# Reading a minibinder's interface with HPr

The target is the bacterial phosphocarrier protein HPr.

Target sequence: MYSKNVTITNPTGLHARPASQFVQTAAKFASEILLVKNGNEINAKSIMGVMAGGLSQGTEIEIRANGADEQEAVDTLAALIENGFGE

Starting minibinder: SEEELEELSDEELIRDLGVDPGEDPRRIRLLINLIRYIHEELGISTRLIAEAYRRSPEFRDRNPIEVLENVEDFEEFLELIEEMNREYRAQ

A model of the two together, with the target as the first chain:
């Protein structure tokens, strides 16, 4: 298991297009991937879960992955969030 | 305002999107939360969202939970409602 904490930086957060980009990227990894917000676990591979999770600008989350590619998965998704989805 | 008159209740959304009332209640709740999130973050009325789904040949006969759980279909639907919203507001 591998994890990182990140803060969402882009103005719109993980809504709509950023959420779609995030979920599509997460789906490429074999690992189980969760986003943890205030102790609530969100499946990073579920567009409905990610969109409904209230993951707005300034929200702190933990990206937690467990699997063969767990480190690459977390690092890639963390970088995507830190780069602000091109916003 | 007219935008407030255009907002739908949860029951109206379920009806207007064509959601099977026998569907898993947790999945229905996630769908409703998604629609509310789009409304709150993008400024697109829930009536317009439901109308777009109902009137689109690509979506209207398909299960909305299955469609909006598919990321590619979700992106296409979002583009549709954004375009309709721009046209509506430009009148």
């Amino acid at each position: 298991m591998y994890s990182k904490n990140v803060t969402i930086t882009n103005p719109t957060g993980l809504h709509a297009r950023p959420a779609s980009q995030f979920v599509q990227t997460a789906a490429k990894f074999a690992s189980e991937i969760l986003l943890v917000k205030n102790g609530n676990e969100i499946n990073a591979k579920s567009i409905m879960g990610v969109m409904a999770g209230g993951l707005s600008q300034g929200t702190e989350i933990e990206i937690r992955a467990n699997g063969a590619d767990e480190q690459e998965a977390v690092d890639t998704l963390a970088a995507l969030i830190e780069n602000g989805f091109g916003e | 305002s007219e935008e407030e008159l255009e907002e739908l209740s949860d029951e109206e959304l379920i009806r207007d999107l064509g959601v099977d009332p026998g569907e898993d209640p947790r999945r229905i709740r996630l769908l409703i939360n998604l629609i509310r999130y789009i409304h709150e973050e993008l400024g697109i009325s829930t009536r317009l969202i439901a109308e777009a789904y109902r009137r689109s040949p690509e979506f209207r006969d398909r299960n909305p939970i299955e469609v909006l759980e598919n990321v590619e279909d979700f992106e296409e639907f979002l583009e549709l409602i954004e375009e309709m919203n721009r046209e509506y507001r430009a009148q």

All structures and binding changes described here are computed predictions, not experimental observations.

## Binder helices 3, 5 and 6

How do E41D, V71F and L78P together alter the interaction with HPr? They are predicted to diminish it, so the starting design remains the incumbent, the best so far. Neither design can be placed reliably on the target, leaving no contacts to compare. Proline may disrupt binder helix 6, but its effect cannot be separated from the other swaps.

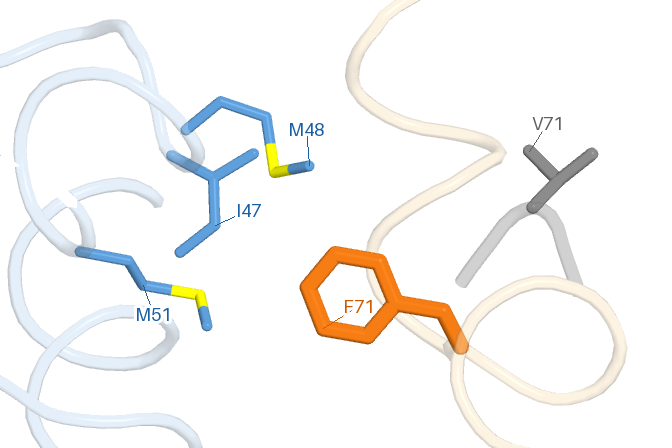
V71F near target Ile47, Met48 and Met51, with the old binder overlaid on the new pose (old side chain gray, new one orange, target residues blue). Each close-up shows one of several predicted models, with close polar atoms joined by dashes; the text counts only contacts that most of the models share.

What does V71A do for binding? Very little, the model suggests, and the incumbent stays. With either valine or the smaller alanine in helix 6, the binder's position on HPr is uncertain.

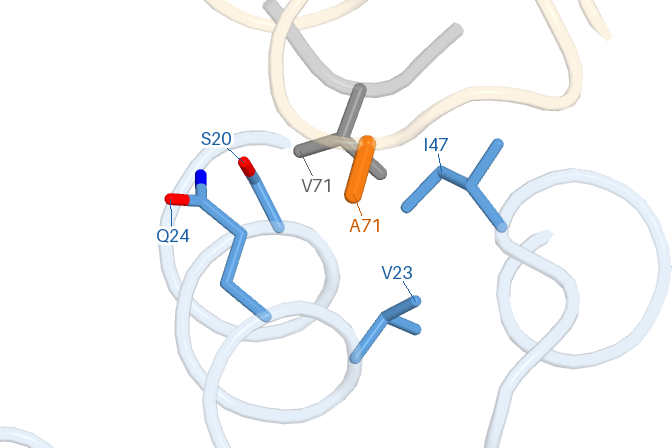
V71A beside target Ser20, Val23, Gln24 and Ile47.

Could E69D cost the binder some of its grip? No, the predicted grip tightens, and this variant becomes the incumbent. A well-defined complex now appears, in which Asp69 of binder helix 5 rests against target Ser46 and Met48, hydrogen bonding to Ser46 and to the backbone of Ile47 and Met48. These target residues mark the start of a helix, where exposed backbone amides welcome a negative charge. Aspartate, one methylene shorter than glutamate, probably holds that charge at a better distance.

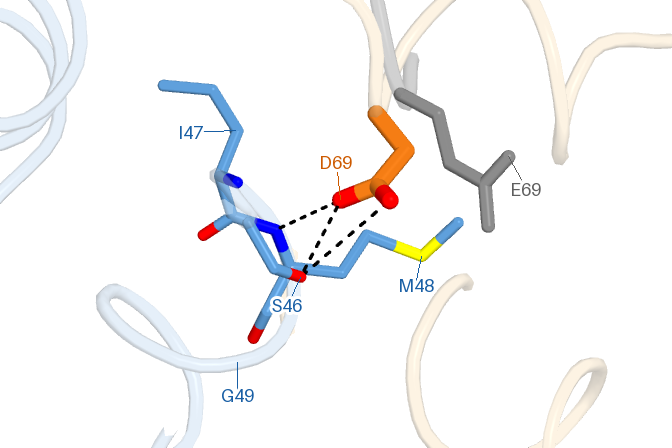
E69D beside target Ser46, Ile47, Met48 and Gly49.

Is binding tighter or looser after Y37N, D69W and V71F? Far looser, by prediction, and the variant is set aside. In the incumbent, binder Tyr37 lies against target Met51, and binder Val71 against target Val23, Gln24 and Ile47. The variant has no dependable placement. Tryptophan cannot reproduce the hydrogen bonds of binder Asp69, a likely cause, though the other swaps may contribute.

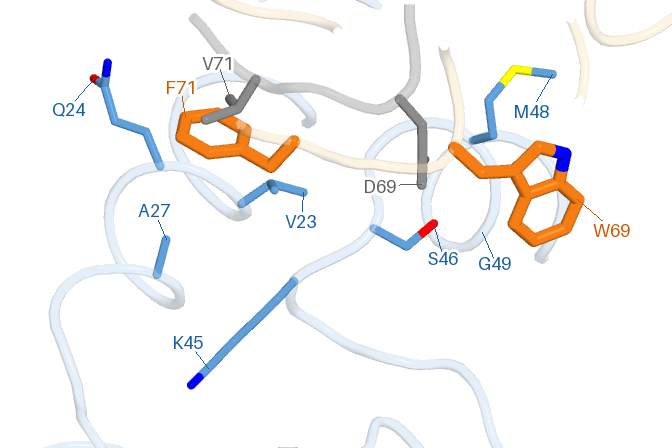
D69W and V71F, with target residues including Val23, Gln24, Ser46 and Met48.

## Helix 3 and the patch around target Ala16 and Arg17

Suppose L42F is introduced: is binding predicted to drop? No, it stays about level, and the incumbent holds. In binder helix 3, Leu42 has no lasting contact with HPr, whereas Phe42 reaches target Ala16. Binder Glu75 also gains a hydrogen bond to target Gln24, while binder Leu34 loses target Ile47, so the changes may cancel.

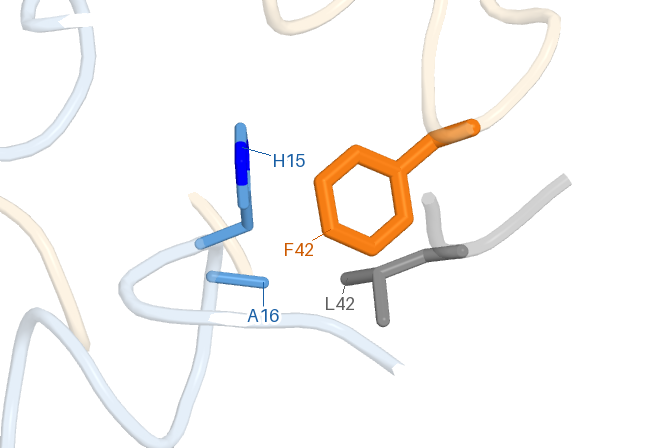
L42F beside target His15 and Ala16.

How does R27E alter the interaction? The modelled interaction weakens, and the incumbent stays. Arg27, in binder helix 3, makes no consistent target contact, yet reversing its charge leaves the docking uncertain. The contacts do not explain why.

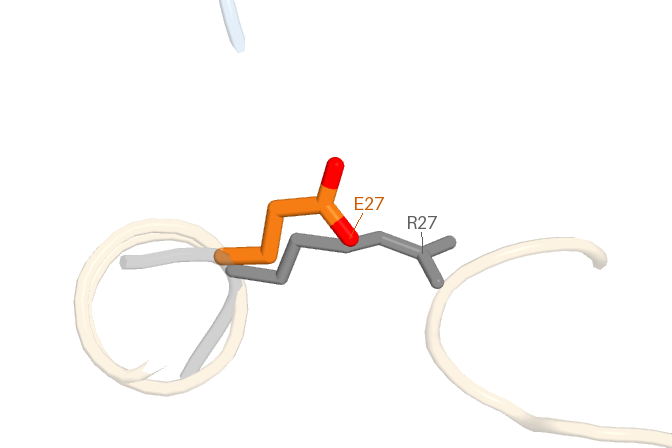
R27E, with no target residue near enough to draw.

What do R27E, V71A and E79D together do for binding? They greatly improve it in the model, and all three join E69D in the new incumbent. In binder helix 6, Asp79 forms a salt bridge with target Arg17, where Glu79 had no stable contact, and Ala71 keeps valine's packing against target Val23, Gln24 and Ile47. Binder Glu27 only grazes target Met48.

Elsewhere, binder Glu41 gains a hydrogen bond to the backbone of target Ala16, binder Asp69 bonds backbone to backbone with target Ile47, and binder Glu72 meets target Gln24. The binder seems to sit more snugly. Although neither R27E nor V71A helps alone in the earlier designs, E79D is never tested separately, so the credit belongs to the combination.

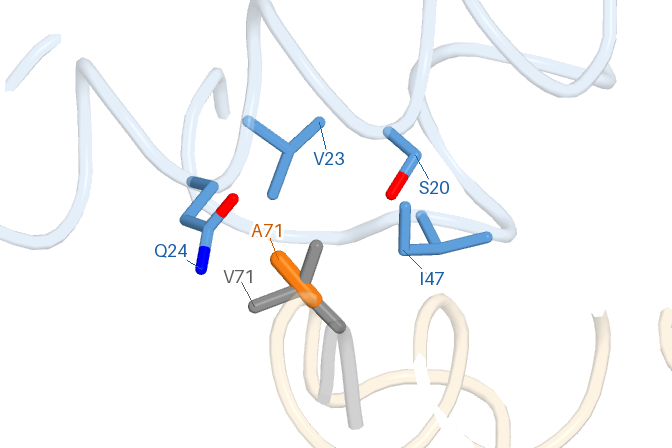
V71A facing target Ser20, Val23, Gln24 and Ile47.

Could L78Y loosen the binder's hold? Yes, the computed hold loosens sharply, and leucine stays. Leu78 in binder helix 6 touches target Ala16 and Arg17, but tyrosine keeps only Ala16. Although binder Glu75 picks up target Ser20, binder Glu41 loses target Ala16 and binder Leu34 loses target Ile47. The bulky ring probably shifts how the binder sits.

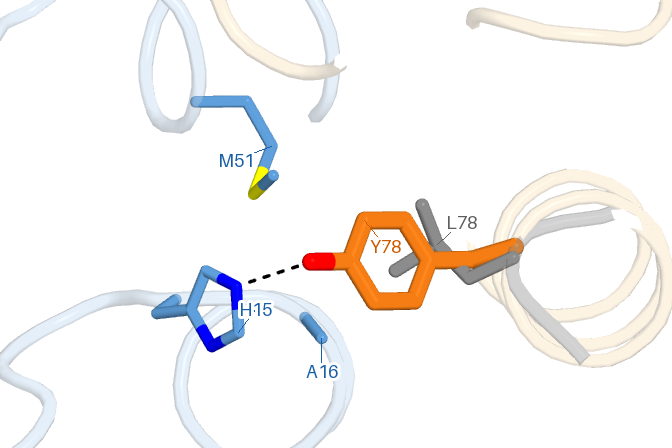
L78Y near target His15, Ala16 and Met51, with the old binder overlaid on the new pose.

Tighter or looser after L34R, E41S and I65V? Much looser, the model predicts, so none is kept. In the incumbent, binder Leu34 covers target Ile47 and Met51, binder Glu41 hydrogen bonds to target His15 and the Ala16 backbone, and binder Ile65 brushes target Met48. The variant finds no clear docking position. Arginine plausibly suits the hydrophobic patch poorly, and serine may be too short to replace glutamate.

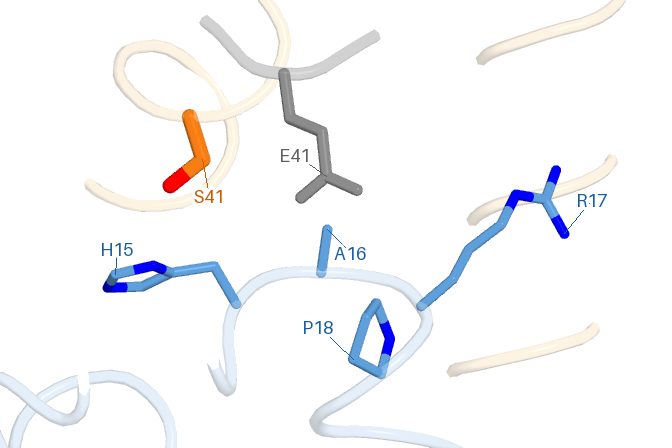
E41S beside target His15, Ala16, Arg17 and Pro18.

If Y37K and E75D are introduced, is binding predicted to drop? No, it is predicted to rise substantially, and both swaps enter the incumbent. Binder Lys37 retains tyrosine's contact with target Met51 but gives up His15, and binder Glu41 stops packing against target Ala16. Binder Asp75 keeps glutamate's salt bridge to target Arg17 and hydrogen bond to target Ser20, adding a backbone hydrogen bond to Arg17. The shorter acid may draw helix 6 closer, or the flexible lysine may fit better than a ring, but neither swap is tested alone.

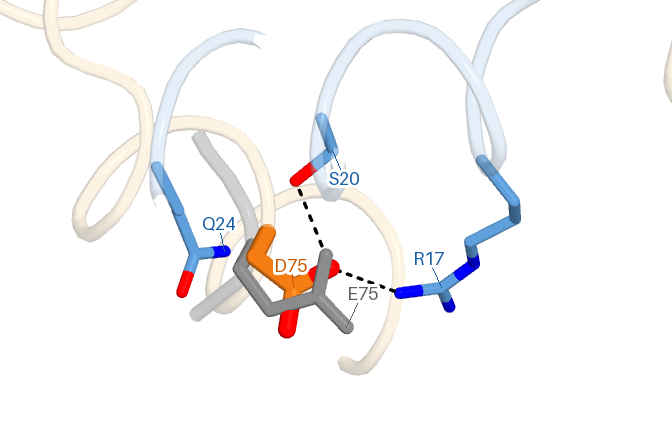
E75D beside target Arg17, Ser20 and Gln24.

## Opposite target Gln24 and Met48

How does E72S change the interaction? It leaves the predicted interaction much as it is, and the incumbent stands. Glu72 in binder helix 6 leans on target Gln24, while serine hardly reaches it, suggesting that this contact contributes little.

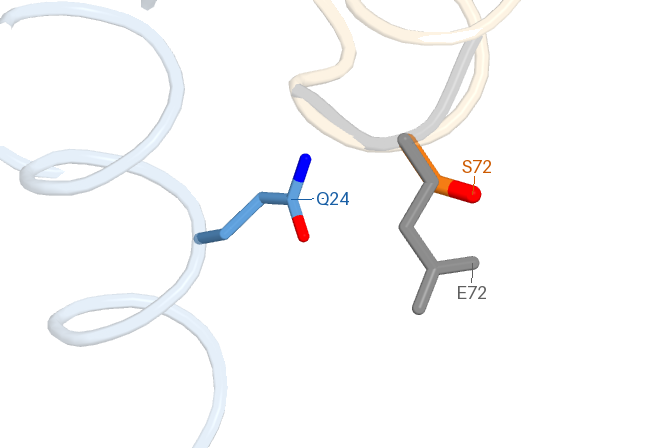
E72S beside target Gln24.

What does I65V alone do for binding? It has no appreciable computed effect and is not adopted. Either side chain in binder helix 5 only skims target Met48. This points to L34R, E41S or both as the trouble in the earlier variant containing I65V.

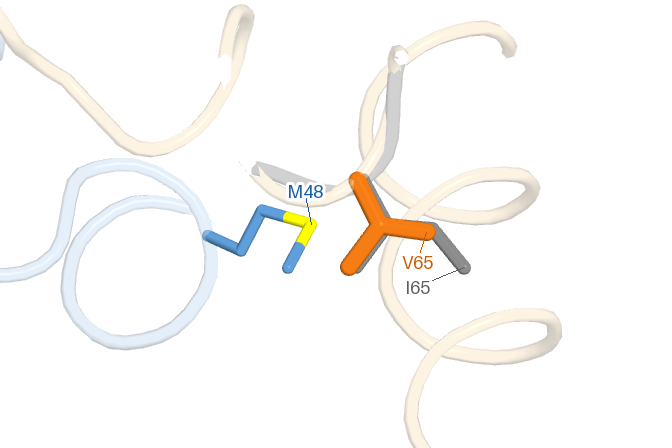
I65V beside target Met48.

Could D69S cost the binder some grip? Yes, a great deal in the model, so aspartate stays. Binder Ser69 loses the hydrogen bonds to target Ser46 and the backbone of Ile47 and Met48, and scarcely contacts the latter pair. Binder Leu30 also leaves target Met48, and binder Leu34 and Ala71 leave target Ile47. New contacts with target Ser20 do not compensate. This lone swap suggests that the aspartate anchors the surrounding hydrophobic packing.

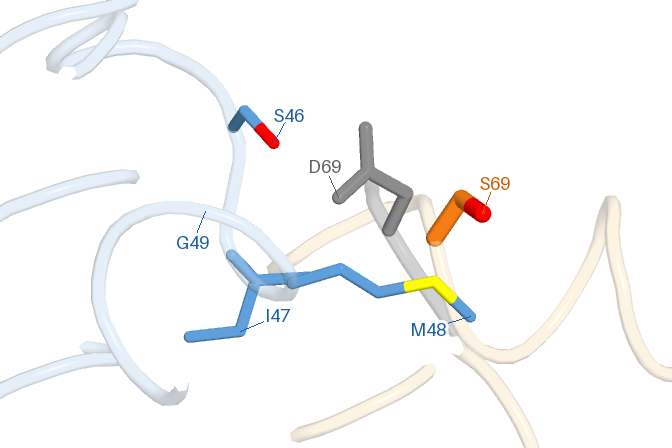
D69S beside target Ser46, Ile47, Met48 and Gly49.

Is binding tighter or looser with E27L, L30V and I65W? It is expected to be far looser, and the incumbent remains. Binder Trp65 engages target Met48 more than isoleucine does, but Val30 nearly loses leucine's contact there, and Leu27 loses glutamate's faint one. Binder Leu31 also leaves Met48, and binder Leu34 leaves target Ile47 and Met51. Fresh contacts from binder Leu68, Ala71 and Phe74 apparently cannot replace this packing by helix 3.

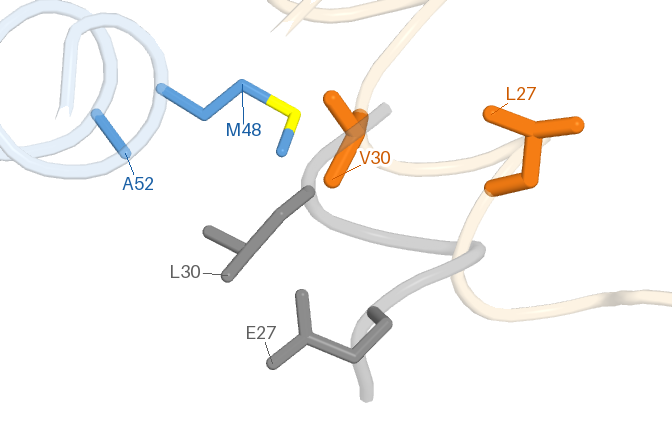
L30V and E27L beside target Met48 and Ala52.

## Helix 6 and the interface margins

Assume N33H and D75S are made: is binding predicted to fall? No, it stays roughly level, and neither is carried forward. In binder helix 3, His33 settles against target Ala52, where Asn33 only brushes Met51 and Ala52. Binder Ser75 gives up aspartate's polar bonds to target Arg17 and Ser20. Either those bonds matter less than they appear to, or histidine offsets their loss.

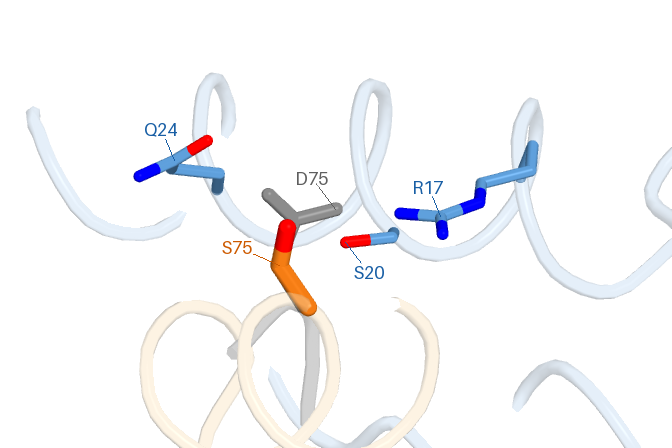
D75S beside target Arg17, Ser20 and Gln24.

How does L13I affect the interaction? The modelled strength is essentially unaltered, and the incumbent stays. Neither side chain in binder helix 2 keeps contact with HPr, and a new backbone hydrogen bond from binder Ala71 to target Ser20 brings no evident benefit.

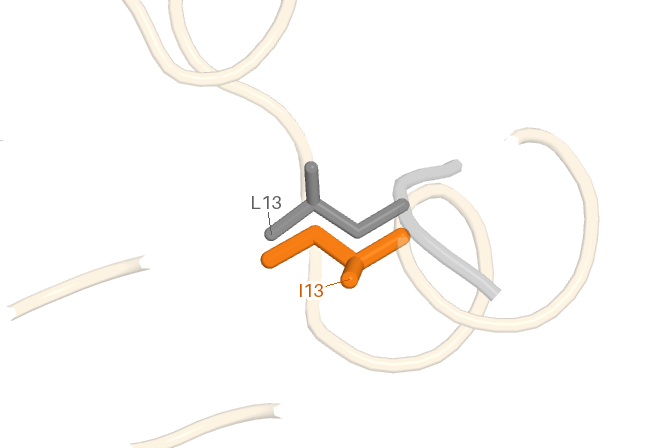
L13I, with no target residue near enough to draw.

What does L78Y do for binding in the present incumbent? It again severely impairs predicted binding and is dropped. This time tyrosine keeps leucine's contacts with target Ala16 and Arg17, but target Ile47 loses its packing with binder Leu34 and Ala71 and its backbone-to-backbone bond with binder Asp69. In both designs, extra bulk here seems to disturb the fit some distance away.

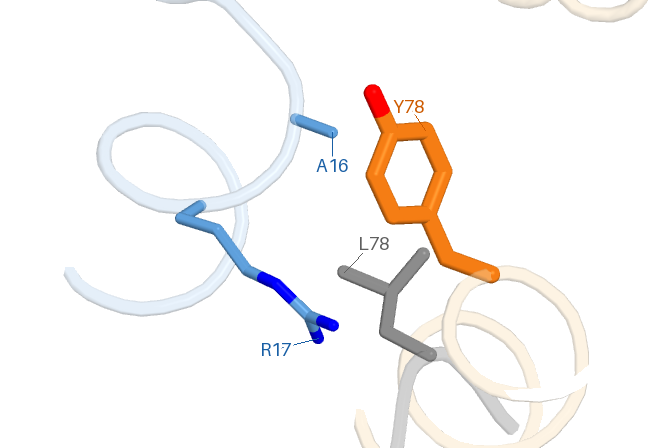
L78Y beside target Ala16 and Arg17.

Could E51L and D75T weaken the grip? No, the predicted grip is about as before, and the incumbent is retained. Position 51, in binder helix 4, has no sustained target contact with either side chain. Binder Thr75 trades aspartate's polar bonds for glancing contacts with target Arg17, Ser20 and Gln24. Together with the serine variant, this suggests that position 75 does not require an acid.

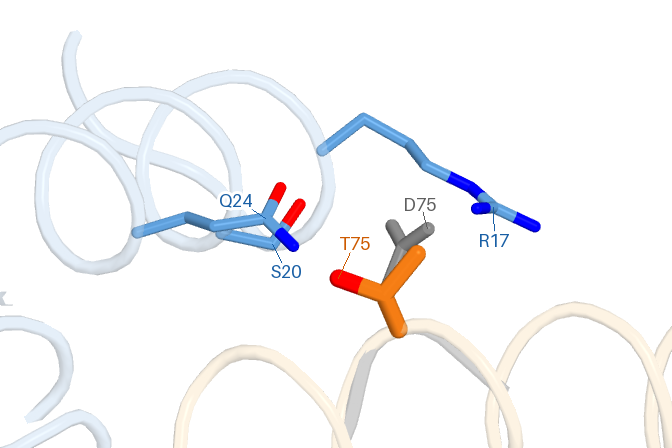
D75T beside target Arg17, Ser20 and Gln24.

## The interface as a whole

The best design carries R27E, Y37K, E69D, V71A, E75D and E79D. It has a confidently modelled interface and is predicted to bind far better than the start.

Its sequence: SEEELEELSDEELIRDLGVDPGEDPREIRLLINLIRKIHEELGISTRLIAEAYRRSPEFRDRNPIEVLDNAEDFDEFLDLIEEMNREYRAQ

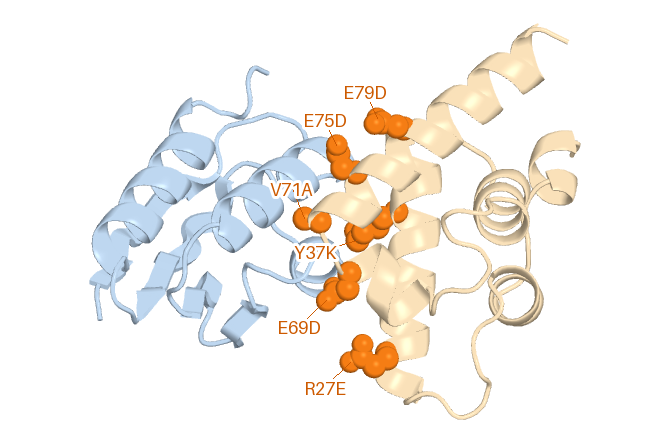
The whole final complex, with HPr pale blue, the binder pale orange and side chains that differ from the start as orange spheres.

The predictions most clearly favor aspartate at binder position 69, hydrogen bonding to target Ser46 and the backbone of Ile47 and Met48. Glutamate and serine both fare worse, as does the variant containing tryptophan. Nearby, they favor hydrophobic cover for target Ile47, Met48 and Met51, supplied by binder Leu30, Leu31 and Leu34, with Lys37, Ala71 and Phe74 alongside. Combined swaps argue, less firmly, against shortening position 30, charging position 34 or enlarging position 71.

Around target His15, Ala16 and Arg17, the favored design uses binder Glu41 to reach the target backbone and a leucine at position 78, where tyrosine should be avoided. Binder Asp75, Asp79 and Glu82 surround target Arg17 with negative charge, although small polar residues appear tolerable at 75. Binder positions 13, 42, 65 and 72 accept the swaps tried with little effect. Overall, the predictions favor keeping the aspartate anchor and its neighboring packing intact over adding contacts with larger side chains.